# Side-chain swaps in a nanobody against a RimI-like acetylase

The target is a ribosomal protein S18 acetylase RimI-like enzyme from Actinomycetes, possibly just one domain of it. The site lies on its β-strands.

Target sequence: MAGLLAGAIAVAYHPVTVDIDRLVVDPSAHRQGIGRALVQDVVRRAEGRMIEVSTGRDNAPARRLYESLGFRTTRDVEVLAGLWVTRYAHCP

Starting nanobody: EVQLQASGGGLVQAGGSLRLSCAASRSKRRKLVTGWYRQAPGKQRELVASILYDGRTAYPDSVKGRFAISRDNAENTVYLQMNSLKPEDTAVYYCNTITWGLKEFWGQGTQVTVSS

The site comprises target residues Asp21, Arg22, Ser54, Thr55, Gly56, Arg75, Val77, Val79, Leu80, Val85 and Arg87. Numbering runs sequentially along each chain, without an antibody scheme.

Every structure and binding effect here is inferred by computation, not observed. Each round swaps residues in the best binder so far, called the reference. The first reference is the starting nanobody, which has no reliable modelled position on the target.

## Round 1: p.Ser50Asn and p.Leu52Phe

How do p.Ser50Asn and p.Leu52Phe alter the way the binder recognises the target?

Predicted recognition worsens. Both swaps enlarge side chains in the binder's CDR2 loop, adding an amide and an aromatic ring. Neither design docks convincingly, so contacts cannot explain the loss.

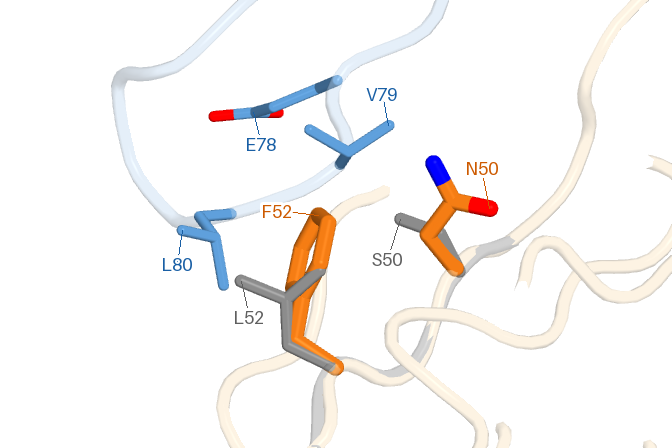
p.Ser50Asn and p.Leu52Phe near target Glu78, Val79 and Leu80, with the old binder overlaid on the new pose (old side chains gray, new orange, target blue). The close-ups each come from a single predicted structure, whose polar contacts are dashed; some don't hold up in repeat predictions, and the text doesn't count them.

## Round 2: p.Trp100Val

Would p.Trp100Val hurt how this binder sticks to the target?

Yes, it is predicted to hurt. Valine offers far less packing surface than the tryptophan it replaces in CDR3. That may matter, though neither model is firm enough to show a lost contact.

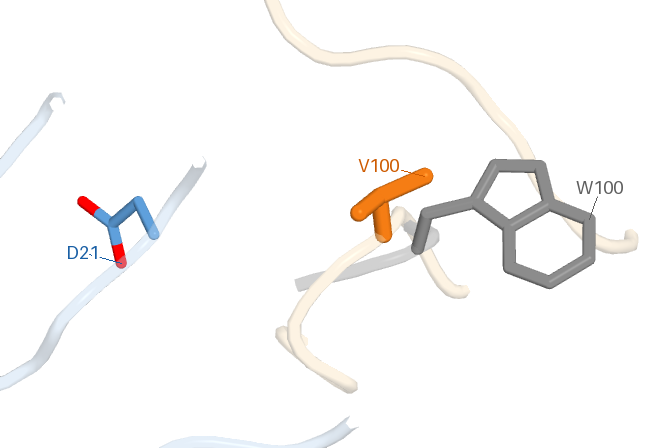
p.Trp100Val near target Asp21, with the old binder overlaid on the new pose.

## Round 3: p.Arg30Lys

Rank p.Arg30Lys against the reference: which binds more strongly?

Neither; the predictions look equivalent. This CDR1 swap keeps a long, positive side chain, and the binder's placement stays uncertain. The reference stands.

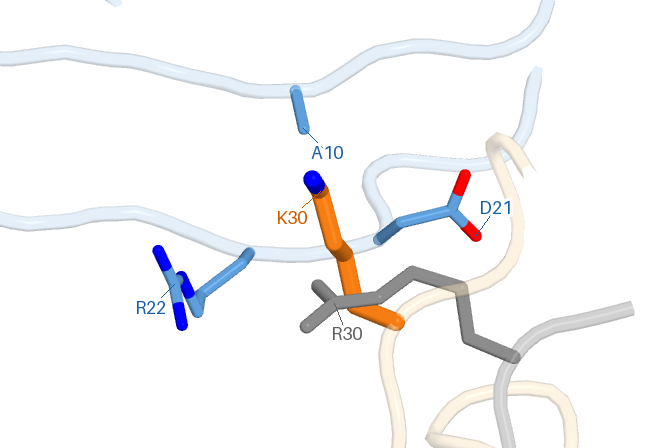
p.Arg30Lys with target Ala10, Asp21 and Arg22.

## Round 4: p.Leu32Ile

What does p.Leu32Ile do to recognition?

Modelled recognition is essentially unchanged. The swap moves a branch within a hydrophobic CDR1 side chain without changing its size. No dependable pose emerges, and the binder keeps Leu32.

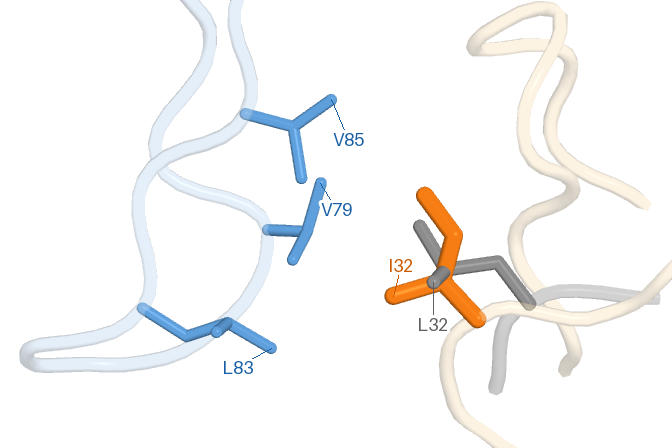
p.Leu32Ile with target Val79, Leu83 and Val85.

## Round 5: p.Val33Trp

Would p.Val33Trp hurt the binder's hold?

Yes, weaker binding is expected. A bulky indole may be hard to accommodate at this CDR1 position, but with both placements unresolved, that remains a guess.

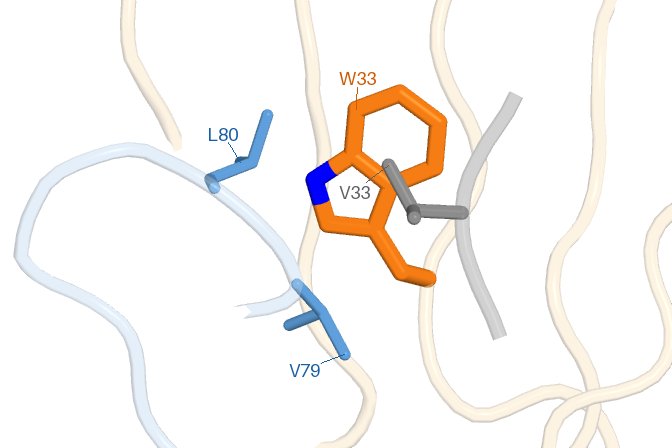
p.Val33Trp with target Val79 and Leu80.

## Round 6: p.Ser50Leu and p.Leu102Ile

Which binds more strongly, the reference or a variant with p.Ser50Leu and p.Leu102Ile?

The reference does, by prediction. One swap adds hydrophobic bulk to CDR2, and the other puts a branch next to the CDR3 backbone. There are no trustworthy contacts to show which is responsible.

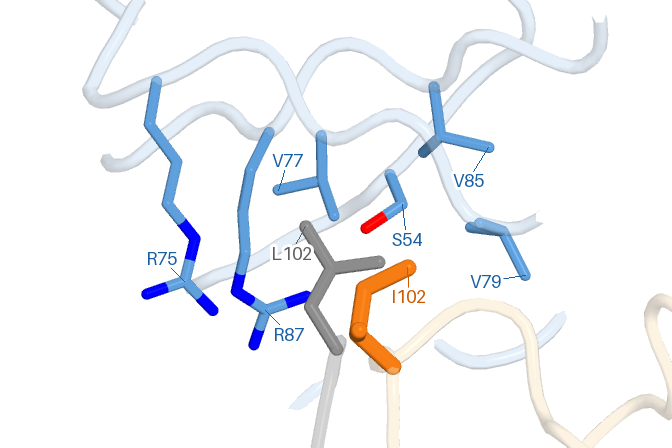
p.Leu102Ile with target Ser54, Arg75, Val77, Val79, Val85 and Arg87.

## Round 7: p.Arg30Phe, p.Ser50Arg, p.Trp100Glu and p.Gly101Leu

How does recognition respond to p.Arg30Phe, p.Ser50Arg, p.Trp100Glu and p.Gly101Leu together?

It worsens in the model. Charge and bulk shift across all three binder loops, and docking remains ambiguous. Losing Trp100 again accompanies a decline, but the other swaps could contribute.

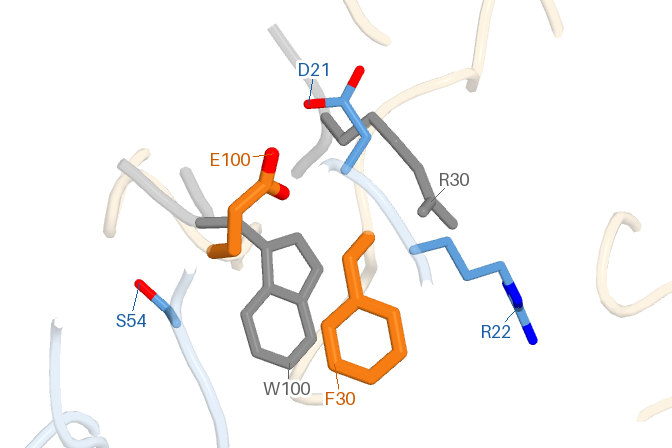
p.Trp100Glu and p.Arg30Phe with target Asp21, Arg22 and Ser54.

## Round 8: p.Ile98Trp

Would p.Ile98Trp hurt how the binder sticks?

No, it is predicted to help a great deal. The binder now takes a definite position, with Trp98 in CDR3 resting against target Val77 and Val79. A broad indole can cover both nonpolar side chains and shield them from water, which plausibly anchors the loop. This variant becomes the reference.

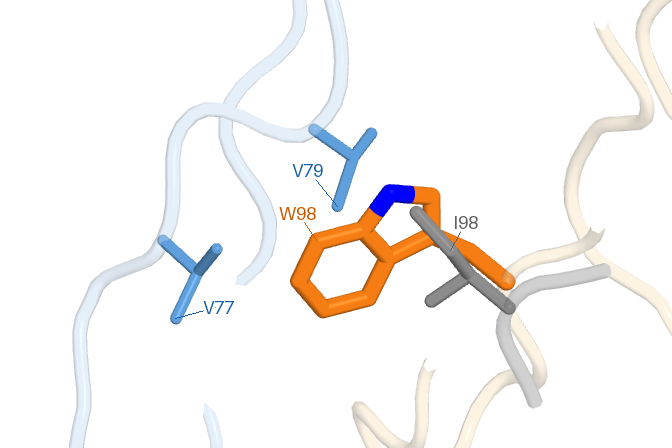
p.Ile98Trp with target Val77 and Val79.

## Round 9: p.Trp98Tyr and p.Gly101Ser

Rank p.Trp98Tyr plus p.Gly101Ser against the reference: which binds more strongly?

The reference is predicted to be stronger. The binder's Tyr98 still meets target Val79 but loses Val77. Its Gly101 grazes target Ser54, Arg75 and Arg87, while Ser101 grazes Asp21, Ser54 and Arg87. The smaller ring's reduced coverage is a plausible cause, although the swaps are not tested separately.

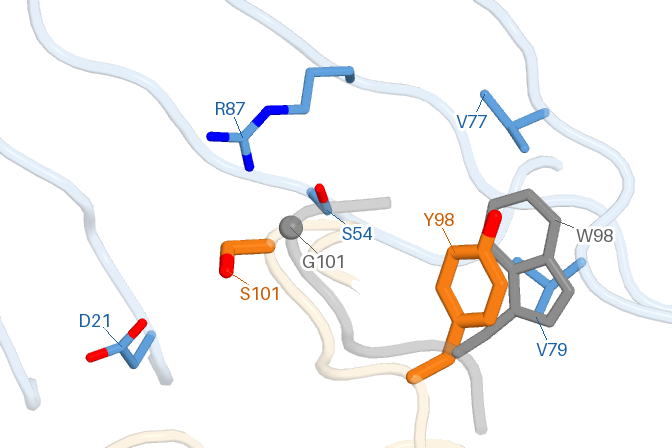
p.Gly101Ser and p.Trp98Tyr with target Asp21, Ser54, Val77, Val79 and Arg87.

## Round 10: p.Arg30Lys, p.Val33Glu, p.Ser50Tyr and p.Leu52Met

How do p.Arg30Lys, p.Val33Glu, p.Ser50Tyr and p.Leu52Met alter recognition?

Predicted recognition worsens sharply, and the binder loses its defined position. In the reference, binder Arg30 lies against target Asp21 and Arg22. Binder Val33 and, lightly, Ser50 touch target Leu80, while binder Leu52 meets target Leu83. A charged glutamate or bulky tyrosine could disrupt this leucine patch, but no single swap can be blamed.

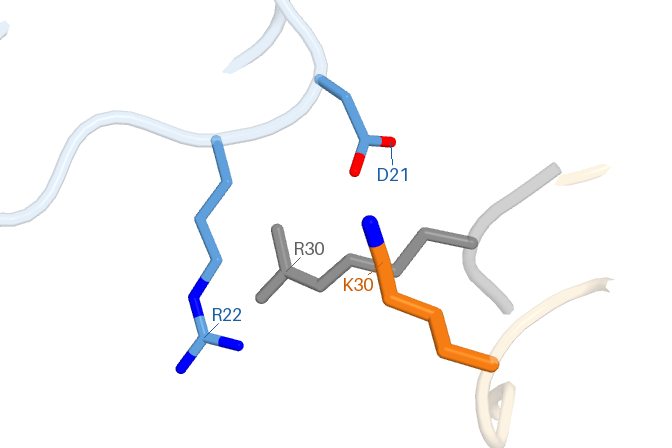
p.Arg30Lys near target Asp21 and Arg22, overlaid on the reference pose.

## Round 11: p.Ser50Phe and p.Leu52Phe

Would p.Ser50Phe with p.Leu52Phe hurt binding?

Yes, the predicted damage is large. The binder's Ser50 and Leu52 sit by target Leu80 and Leu83 respectively, and with two phenylalanines no credible pose remains. The rings suit leucine chemically, so their size or shape may be the problem.

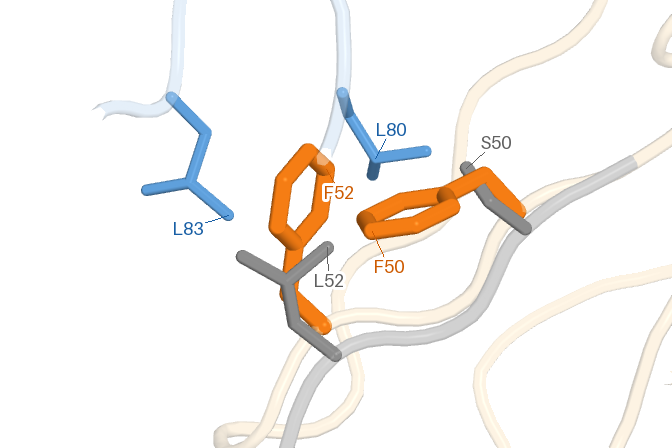
p.Ser50Phe and p.Leu52Phe near target Leu80 and Leu83, overlaid on the reference pose.

## Round 12: p.Gly101Ser and p.Lys103Asp

Which binds more strongly, the reference or a variant with p.Gly101Ser and p.Lys103Asp?

The variant appears stronger in the prediction and becomes the reference. The contacts do not explain why. Binder Ser101 brushes target Ser54, Arg75 and Arg87 just as glycine does, and neither residue at binder position 103 makes a lasting contact.

Serine may stiffen CDR3, or trading a positive charge for a negative one may suit this arginine-bearing surface. Ser101's presence here also points suspicion toward Tyr98 in round 9.

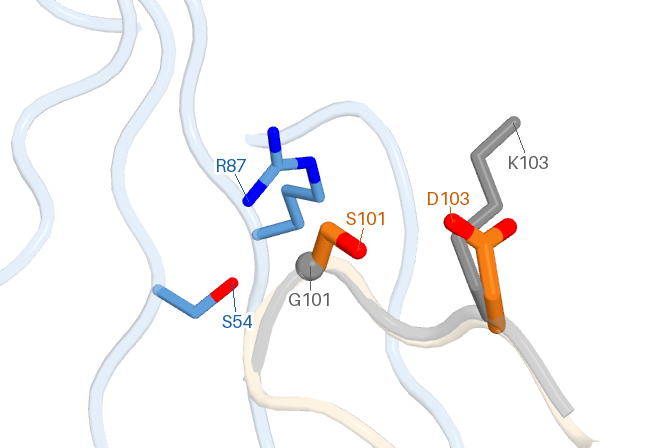
p.Gly101Ser and p.Lys103Asp with target Ser54 and Arg87.

## Round 13: p.Arg30Asn and p.Ser101Pro

What happens to recognition with p.Arg30Asn and p.Ser101Pro?

It is predicted to fall steeply, leaving no settled pose. In the current reference, binder Arg30 hydrogen-bonds to the backbone of target Asp21 and lies against target Arg22 despite their shared charge. Asparagine may lack the reach for this. Proline, replacing the lightly contacting Ser101, restricts the CDR3 backbone and removes an amide hydrogen. Either could be costly.

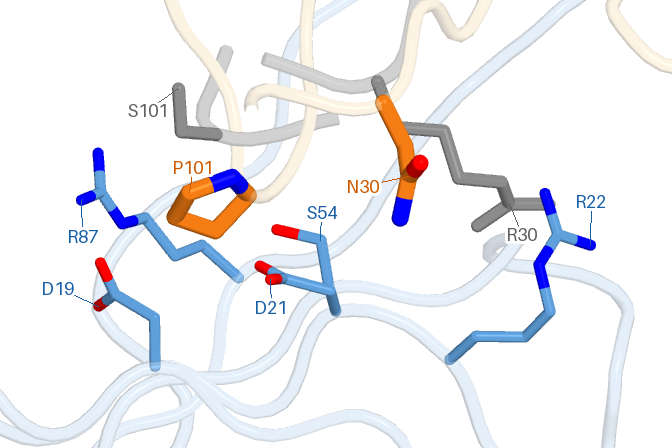
p.Ser101Pro and p.Arg30Asn with target Asp19, Asp21, Arg22, Ser54 and Arg87.

## Round 14: p.Arg56Thr

Would p.Arg56Thr hurt the binder's grip?

No, the model suggests no real effect. Neither side chain at this CDR2 position engages the target consistently, which probably explains the indifference. The binder keeps Arg56.

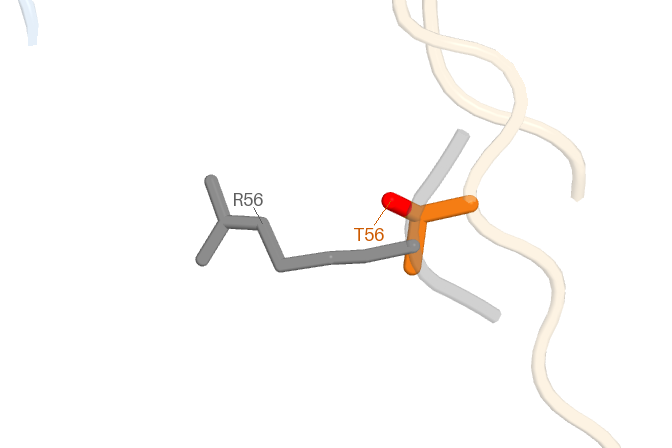
p.Arg56Thr, with no target residue close enough to draw.

## Round 15: p.Arg30Ser, p.Val33Leu, p.Ser50Thr and p.Leu52Val

Rank a variant with p.Arg30Ser, p.Val33Leu, p.Ser50Thr and p.Leu52Val against the reference: which binds more strongly?

The reference has the stronger predicted binding, even though the variant gains some contacts. Binder Ser30 hydrogen-bonds to target Asp21 but gives up target Arg22. Binder Leu33 reaches target Val79 as well as Leu80, Thr50 sits more firmly on target Leu80, and Val52 keeps target Leu83.

In CDR3, however, Trp98 loses target Val77, and Leu102 loses its backbone hydrogen bond to target Arg75. The local gains seem to come at the expense of more valuable contacts elsewhere.

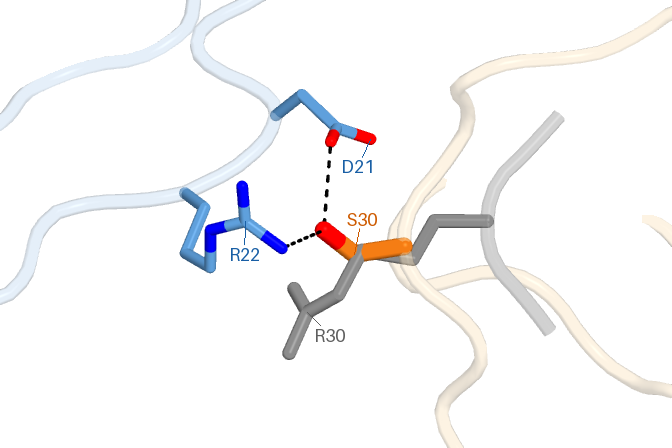
p.Arg30Ser with target Asp21 and Arg22.

## Round 16: p.Lys28Thr

How does p.Lys28Thr alter recognition?

Predicted recognition stays about the same. Neither residue at this CDR1 position has a steady partner on the target. Binder Val33 picks up target Val79 without evident benefit, and the reference stands.

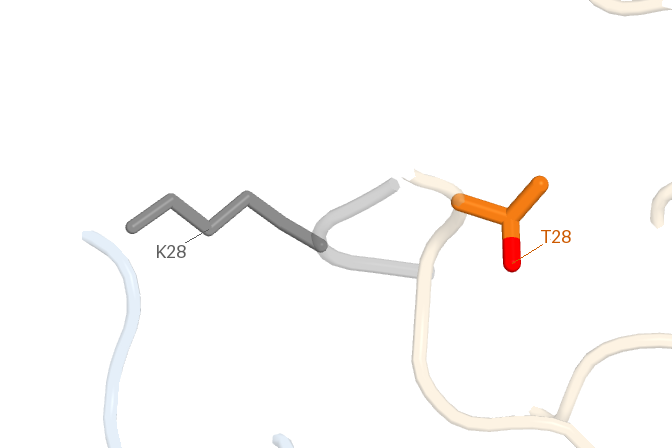
p.Lys28Thr, with the old binder overlaid on the new pose and no target residue close enough to draw.

## Round 17: p.Lys31Ile, p.Thr34Asn, p.Tyr53Asp and p.Thr99Leu

Would p.Lys31Ile, p.Thr34Asn, p.Tyr53Asp and p.Thr99Leu together hurt binding?

No, they are predicted to help, and all four enter the reference. Positions 31 and 34 are in CDR1, 53 in CDR2 and 99 in CDR3. None holds a stable contact before or after, so direct interactions do not account for the gain. The swaps might support the loop shapes, or help by lowering the binder's positive charge.

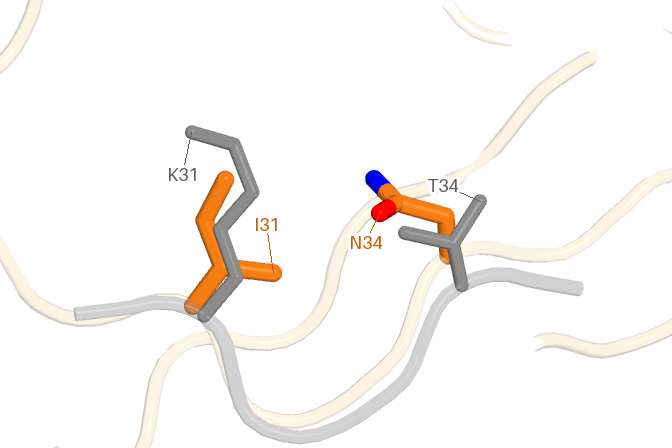
p.Lys31Ile and p.Thr34Asn, with no target residue close enough to draw.

## Round 18: p.Leu32Ala, p.Ser50Thr, p.Ser101Arg and p.Leu102Ser

Which binds more strongly, the reference or a variant with p.Leu32Ala, p.Ser50Thr, p.Ser101Arg and p.Leu102Ser?

The reference is predicted to be far stronger, and the variant cannot be placed reliably. In the reference, binder Leu32 covers target Val79 and Val85. Binder Leu102 nestles against target Arg75, Val77, Val85 and Arg87, with a backbone hydrogen bond to Arg75.

Shrinking both leucines probably strips away that packing, while Arg101 may bring positive charge near the target's arginines. The binder's position 50 has only slight contact with target Leu80 beforehand. These effects cannot be separated.

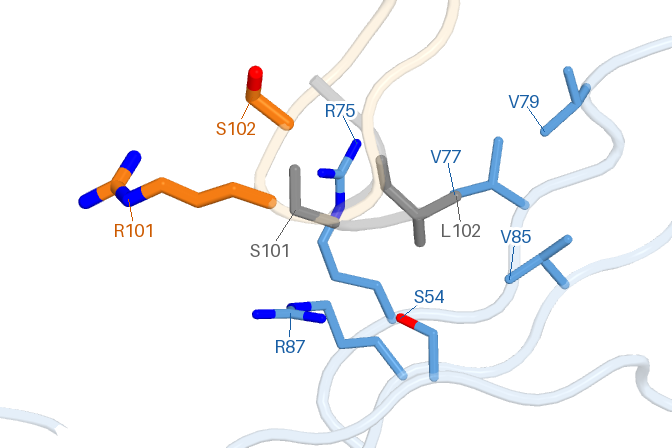
p.Leu102Ser and p.Ser101Arg near target Ser54, Arg75, Val77, Val79, Val85 and Arg87, overlaid on the reference pose.

## Round 19: p.Arg30Asp

How does p.Arg30Asp alter the way the binder recognises the target?

Recognition worsens in the prediction. The swap removes a like-charge pairing with target Arg22 but creates another, because binder Asp30 settles against target Asp21. Arginine's hydrogen bond to the Asp21 backbone and its packing on Arg22 both disappear. Those interactions apparently outweigh the repulsion between the arginines.

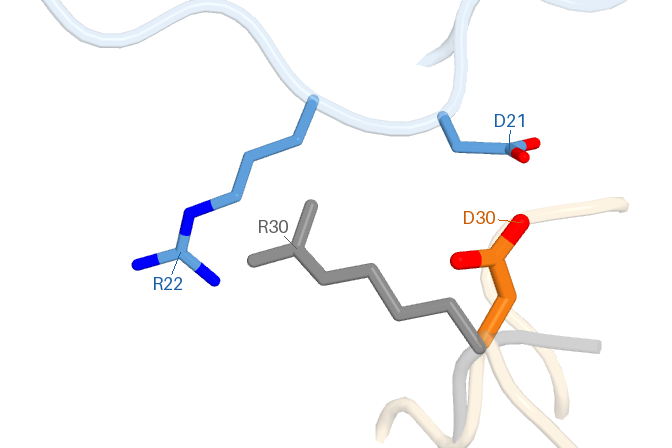
p.Arg30Asp with target Asp21 and Arg22.

## The resulting design

The best design comes from round 17 and carries p.Lys31Ile, p.Thr34Asn, p.Tyr53Asp, p.Ile98Trp, p.Thr99Leu, p.Gly101Ser and p.Lys103Asp. It is predicted to bind far better than the start, though confidence in its interface is only moderate.

Final sequence: EVQLQASGGGLVQAGGSLRLSCAASRSKRRILVNGWYRQAPGKQRELVASILDDGRTAYPDSVKGRFAISRDNAENTVYLQMNSLKPEDTAVYYCNTWLWSLDEFWGQGTQVTVSS

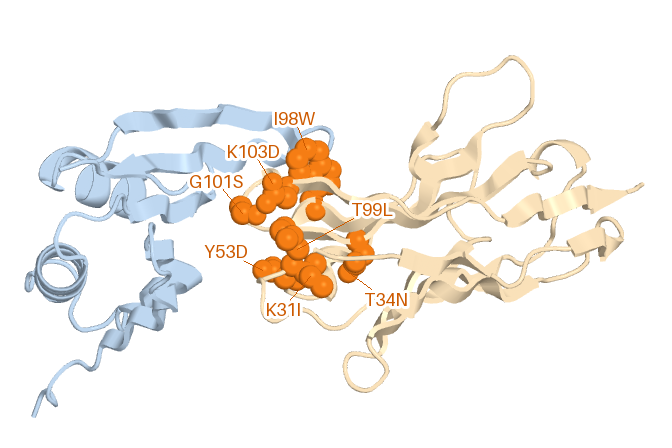
The whole final complex, with the target pale blue, the binder pale orange and side chains that differ from the start as orange spheres.

## What this target wants from a binder

The predictions favor hydrophobic coverage of the target's exposed valines. A large aromatic at binder position 98 has the clearest support, with tryptophan spanning target Val77 and Val79. The binder's Leu32 covers target Val79 and Val85, and its framework Leu47 meets target Leu80.

They also favor keeping the binder's Trp100 and Leu102, which combine bulk with backbone hydrogen bonds. Trp100 bonds to target Ser54 and lies against Ser54, Thr55 and Val85. Leu102 bonds to target Arg75 and contacts Arg75, Val77, Val85 and Arg87. At binder position 30, the models favor a long hydrogen-bond donor, arginine, reaching the target's Asp21 backbone.

Predicted binding suffers with aspartate at binder position 30, valine at 100 or tryptophan at 33. Combined swaps also caution against aromatics at 50 and 52, shrinking Leu32 and Leu102, and proline or arginine at 101. Extra contacts around the target's valine and leucine patch appear worthwhile only if CDR3 keeps its hold.